# Mutating an antibody against a molybdopterin synthase subunit

The target is the molybdopterin synthase sulfur carrier subunit from Thermoproteaceae: MPRVKLAGVLVALAGGRDEVVLEGATVKEILSALSSISPKLYKRVVGEDGRPRADIYIAVNDVDIRLLSGLNTPVKKDDVVLLLAYIHPG

The starting antibody Fv, with VH and VL each numbered sequentially, is: VH: QVQLVQSGAEVKKPGSSVKVSCKASGGSFRNAVISWVRQAPGQGLEYLGYIAVYYGHTRYNQKFKGRVTITADKSTSTAYMELSSLRSEDTAVYYCARLKTSSIPGQGLAYWGQGTMVTVSS VL: DVVMTQSPLSLPVTLGQPASISCRSSQSLGDGFGGNALYWFQQRPGQSPRRLIYKASIRDSGVPDRFSGSGSGTDFTLKISRVEAEDVGVYYCMQDLQIPWTFGQGTKLEIK

All structures and binding outcomes here are computed predictions, not measurements.

(1) VL F33→T replaces a CDR-L1 ring that lies against target D55, I56, Y57, R66 and Y86. The predicted effect on binding is essentially nil, and the starting design remains the template for further mutation. Threonine keeps only the Y86 contact, so the ring's broad packing may be worth little.

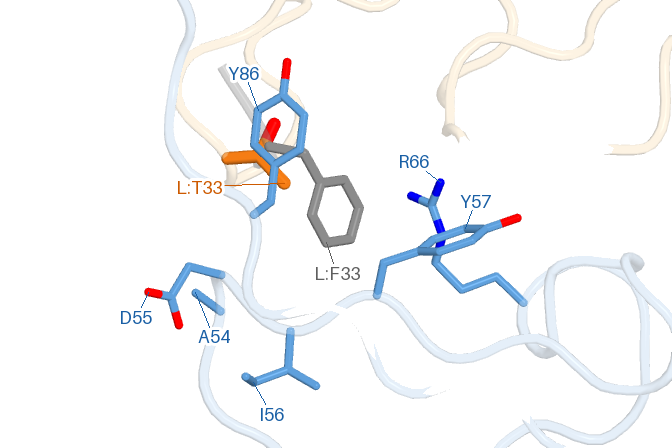
VL F33→T near target D55, Y57 and Y86, with the old side chain gray, the new one orange and target residues blue. Only one of the repeated predictions is pictured each time, with dashes for its possible hydrogen bonds; the discussion ignores those that don't recur across predictions.

(2) VH Y50→W/VL G32→I changes a tyrosine that packs against target L67 and hydrogen-bonds to its backbone, plus a glycine grazing target A54 and D55. Following these mutations, predicted binding is far weaker, and both are dropped. The mutant cannot be placed reliably on the target, so contacts cannot explain the loss.

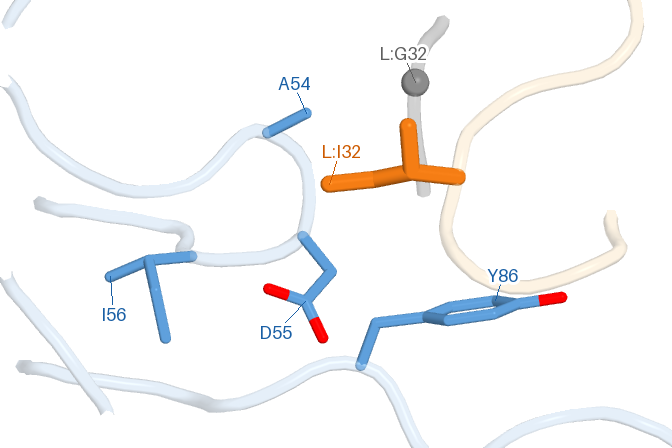
VL G32→I beside target A54, D55, I56 and Y86.

(3) VH S103→T adds a methyl group to a CDR-H3 serine that brushes target Y57, D62, L82 and L84. The modelled complex seems just as tightly bound, and the template stands. Threonine settles against L82, apparently too small a gain to matter.

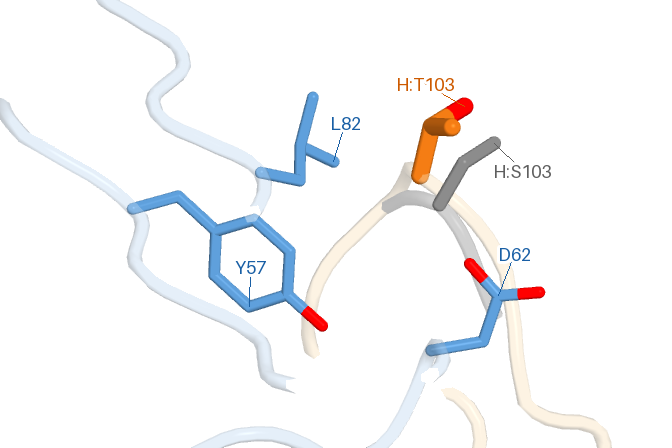
VH S103→T with target Y57, D62 and L82.

(4) VH V33→I enlarges a CDR-H1 side chain resting on target V63. Bearing this substitution, the antibody is expected to bind far less strongly, so valine stays. Isoleucine reaches target L67 as well as V63, which does not explain the loss, though space may be tight.

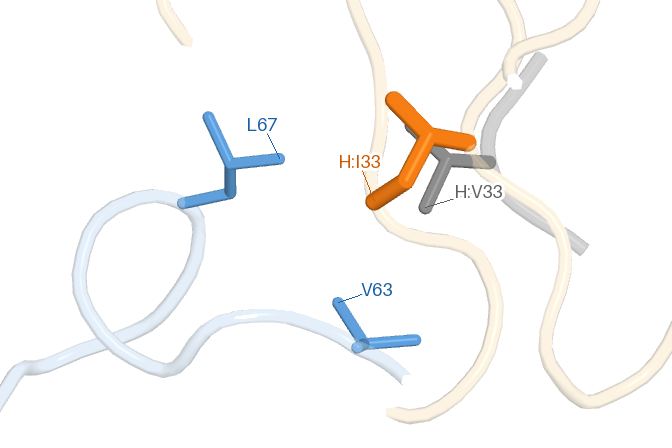
VH V33→I with target V63 and L67.

(5) VH Y55→H alters a CDR-H2 residue that contacts target V60, L68, T73 and P74 and hydrogen-bonds to the P74 backbone. This mutant is a stronger predicted binder and becomes the template. Histidine packs against target V60, V63 and L68 and bonds to the V60 backbone. The smaller ring may fit this hydrophobic patch better while still finding a polar partner.

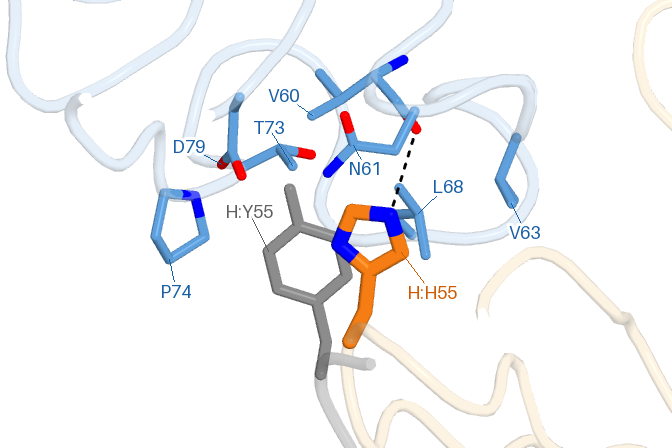
VH Y55→H among target V60, V63, L68 and P74.

(6) VH H57→V/VL F33→Y replaces a histidine that touches target L68 and bonds to its backbone, and the ring lying on target D55, I56, Y57 and Y86. The pair outperforms the template in predicted binding and is carried forward. Valine keeps the L68 packing without the bond, tyrosine adds packing and a hydrogen bond with target R66, and the VH S102 backbone now bonds to target Y57. Either a nonpolar partner for leucine or the new polar contacts could be responsible.

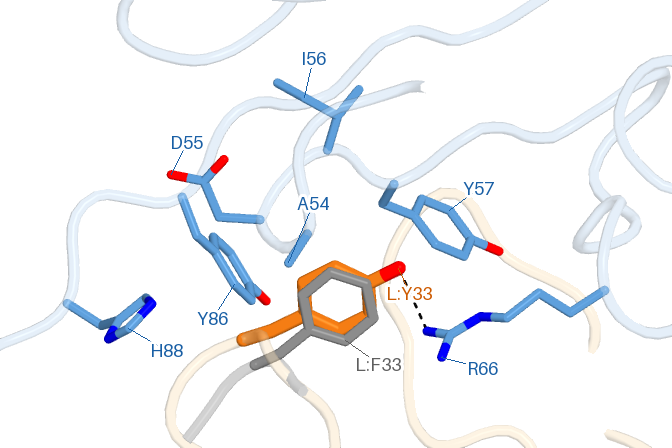
VL F33→Y with target D55, Y57, R66 and Y86.

(7) VH V33→Y/Y54→R/H55→R changes the valine on target V63, a tyrosine that packs and hydrogen-bonds with target D79, and the histidine on target V60, V63 and L68. The computed effect is a large reduction in binding, and the template is kept. No trustworthy pose emerges, so crowding and charge at a hydrophobic patch are only possible causes.

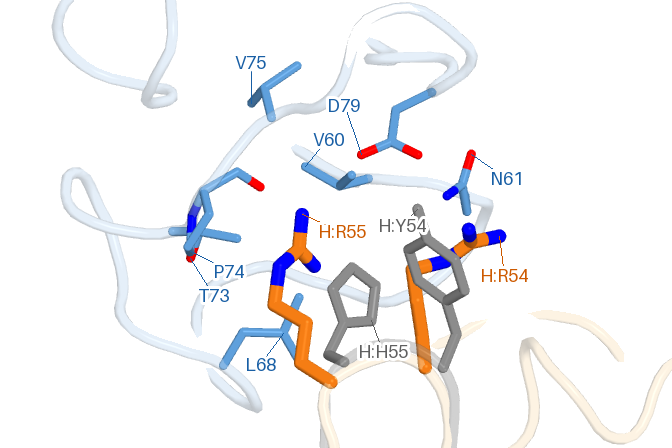
VH Y54→R/H55→R, laid onto the template's pose, near target V60, L68 and D79.

(8) VH Y54→H/VL Y33→I replaces the tyrosine on target D79 and the one spanning target D55, I56, Y57, R66 and Y86. After this change the antibody is predicted to bind more weakly, so both tyrosines stay. Histidine bonds to target N61 and D79 but loses the packing, isoleucine contacts target D55, Y86 and H88, and the VH S102 bond disappears. Lost aromatic packing at either site may contribute.

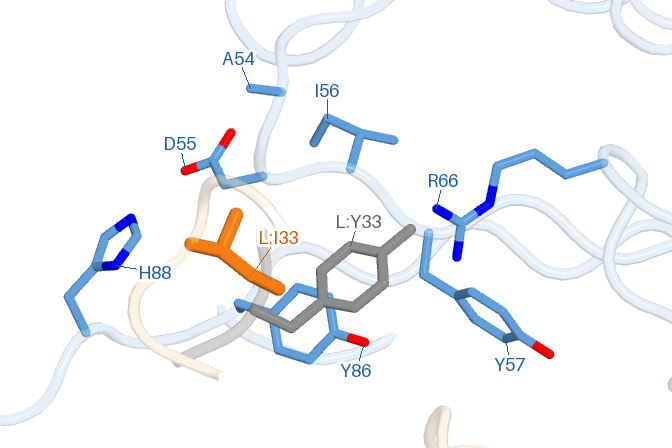
VL Y33→I with target D55, R66, Y86 and H88.

(9) VH Q107→Y/VL L97→V alters CDR3 residues that have no persistent contact with the target. The predicted complex seems as tight as before, and neither mutation is kept. The new side chains also fail to engage, which probably explains the tie, although VH T101 slips off target D62 and VL Y33 off target I56.

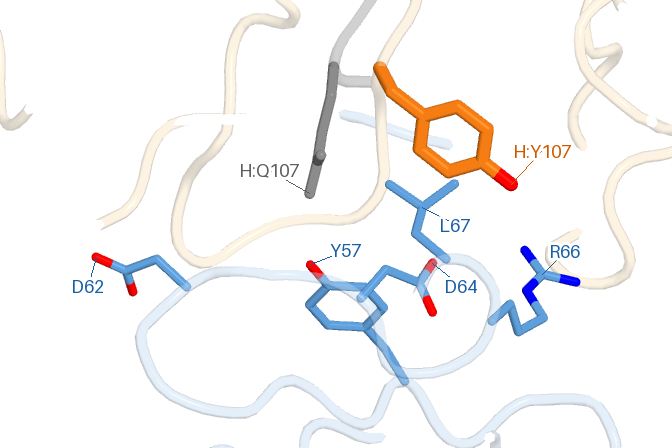
VH Q107→Y with target Y57, D62, R66 and L67.

(10) VH S102→K replaces the serine whose backbone bonds to target Y57. Carrying lysine, the antibody binds with unchanged predicted strength, and the template holds. Lysine loses that bond and only skims target Y57 and D62, so its charge apparently finds no firm partner.

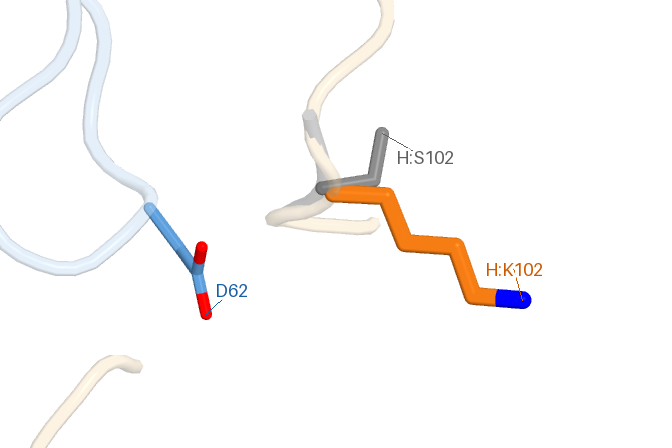
VH S102→K near target D62.

(11) VH S102→G/VH I104→E/VL G32→K changes that same serine, an isoleucine grazing target Y57 and Y86, and a glycine grazing target A54, D55 and H88. This mutant is predicted to be a stronger binder and becomes the template. VH G102 keeps the Y57 bond and adds a backbone-to-backbone bond with target D62, perhaps through glycine's flexibility. VH E104 lies against Y86, while VL K32 rests on A54 and bonds to the target I56 backbone. VL Y33 gives up packing with target I56 and R66 but pairs backbones with H88, which VL K55 now touches. The gain may come from closer backbone engagement, but no single mutation can take the credit.

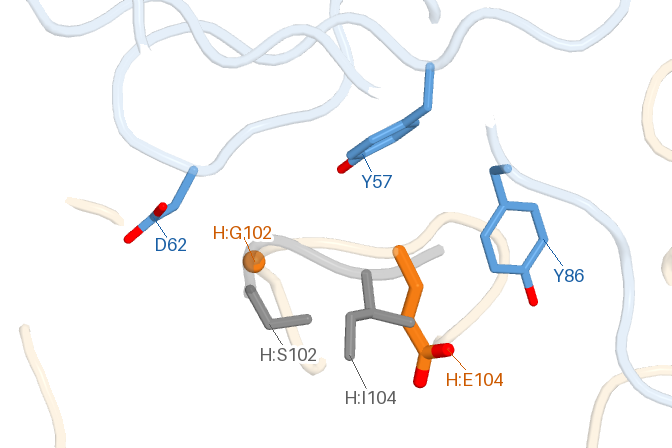
VH S102→G/I104→E with target Y57, D62 and Y86.

(12) VH S103→T returns on the new template, where serine lightly touches target Y57, L82 and L84. The mutant matches the template in computed binding and is set aside. Threonine again meets L82, while the bond between VL Y33 and target H88 is lost. These changes may be minor or may cancel.

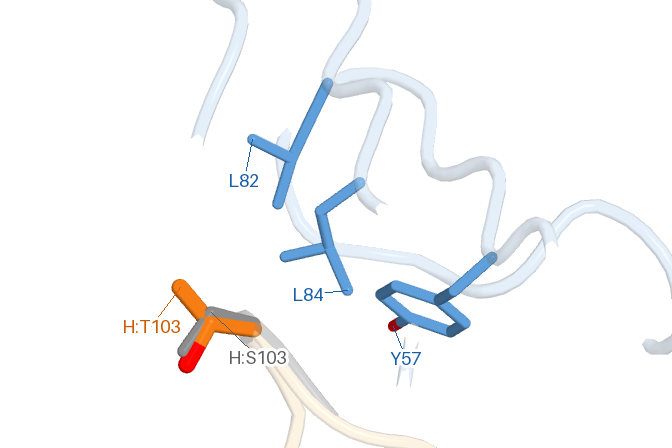
VH S103→T with target Y57, L82 and L84.

(13) VL Q98→E puts a charge at a CDR-L3 position lacking stable target contact. It does essentially nothing to predicted binding and is not adopted. Glutamate makes no lasting contact either. VL Y33 again loses its bond to target H88, suggesting that this bond contributes little.

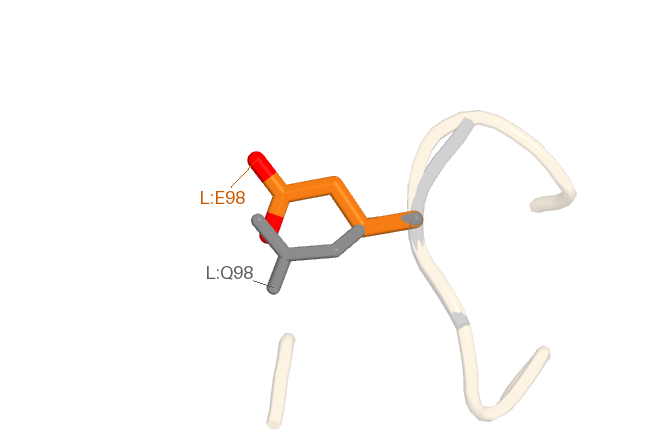
VL Q98→E, with no target residue close enough to draw.

(14) VH N31→S shortens a CDR-H1 residue that leans on target N61 and hydrogen-bonds to target D62. Afterwards the antibody is expected to bind as strongly as before, leaving the template unchanged. Serine only brushes target N61, D62 and V63, and the VL Y33 bond to target H88 goes. Asparagine's contacts therefore seem dispensable.

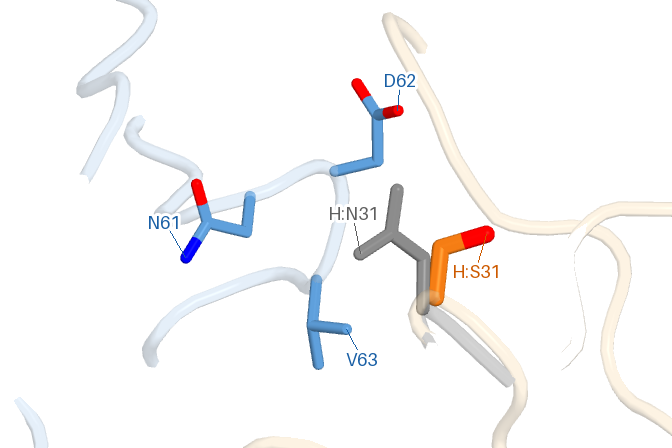
VH N31→S with target N61, D62 and V63.

(15) VH Y54→E/VL G35→S replaces the tyrosine on target D79 and a glycine just reaching target H88. With these mutations the modelled complex seems more loosely bound, and both are discarded. Glutamate forms a salt bridge with target K76 instead, and serine grazes target Y86 and H88. VH H55, VL K32 and VL Y33 all lose their bonds to the target backbone. An acid near D79 may unsettle the interface, though the serine could also matter.

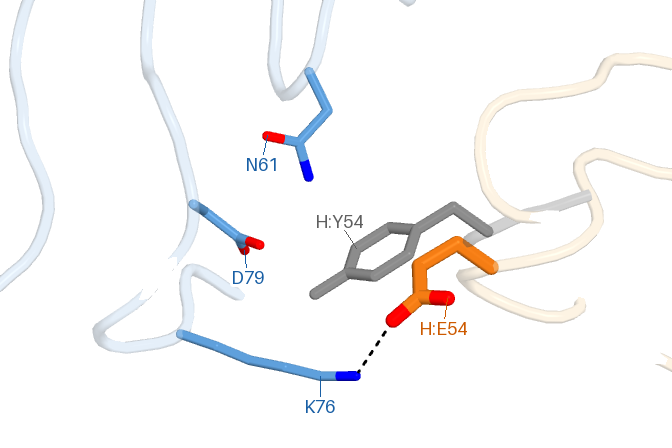
VH Y54→E with target N61, K76 and D79.

(16) VH N31→F puts a ring in place of the asparagine on target N61 and D62. Bearing it, the antibody is predicted to bind less strongly, so asparagine stays. Phenylalanine keeps the N61 contact without the D62 bond, VH E104 leaves target Y86, and VL Y33 and K55 lose their hold on target H88. Since serine is tolerated here, bulk is a likelier cause than the missing D62 bond.

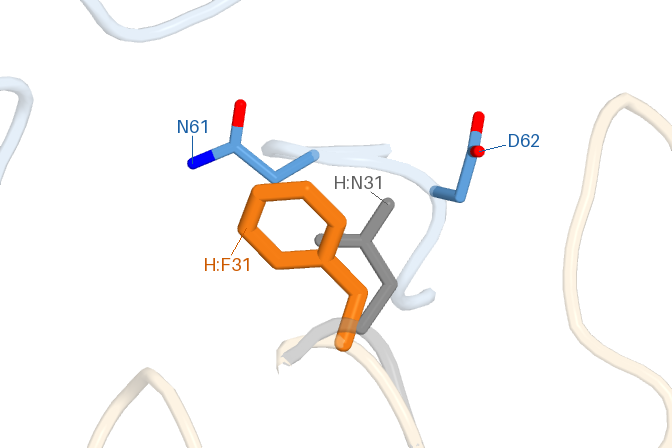
VH N31→F with target N61 and D62.

The best design is mutant 11, which carries VH Y55→H/H57→V/S102→G/I104→E and VL G32→K/F33→Y. It is predicted to bind far better than the starting antibody, with a confidently modelled interface: VH: QVQLVQSGAEVKKPGSSVKVSCKASGGSFRNAVISWVRQAPGQGLEYLGYIAVYHGVTRYNQKFKGRVTITADKSTSTAYMELSSLRSEDTAVYYCARLKTGSEPGQGLAYWGQGTMVTVSS VL: DVVMTQSPLSLPVTLGQPASISCRSSQSLGDKYGGNALYWFQQRPGQSPRRLIYKASIRDSGVPDRFSGSGSGTDFTLKISRVEAEDVGVYYCMQDLQIPWTFGQGTKLEIK

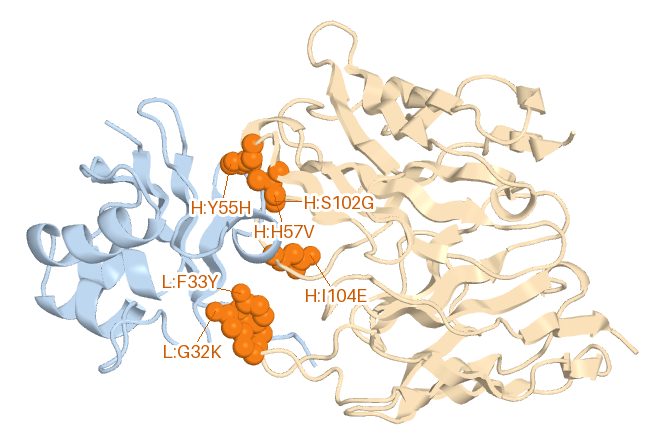
The final complex, with the target pale blue, the antibody pale orange and mutated side chains as orange spheres.

The predictions favor compact side chains against the target's hydrophobic V60, V63 and L68: valine at VH 33, histidine at VH 55 and, less certainly, valine at VH 57. Tyrosines at VH 50 and 54 combine packing with hydrogen bonds at target L67 and D79. Around target A54 to Y57, D62, Y86 and H88, the favored combination is a flexible VH G102, long polar side chains at VH 104 and VL 32, and tyrosine at VL 33, although these gains all come from grouped mutations.

The predictions argue against extra bulk at VH 31 and 33. Mutants that replace VH Y50 or Y54 also fare worse, always alongside other changes. Little is gained by adding a methyl group at VH 103 or by mutating residues that do not reach the target.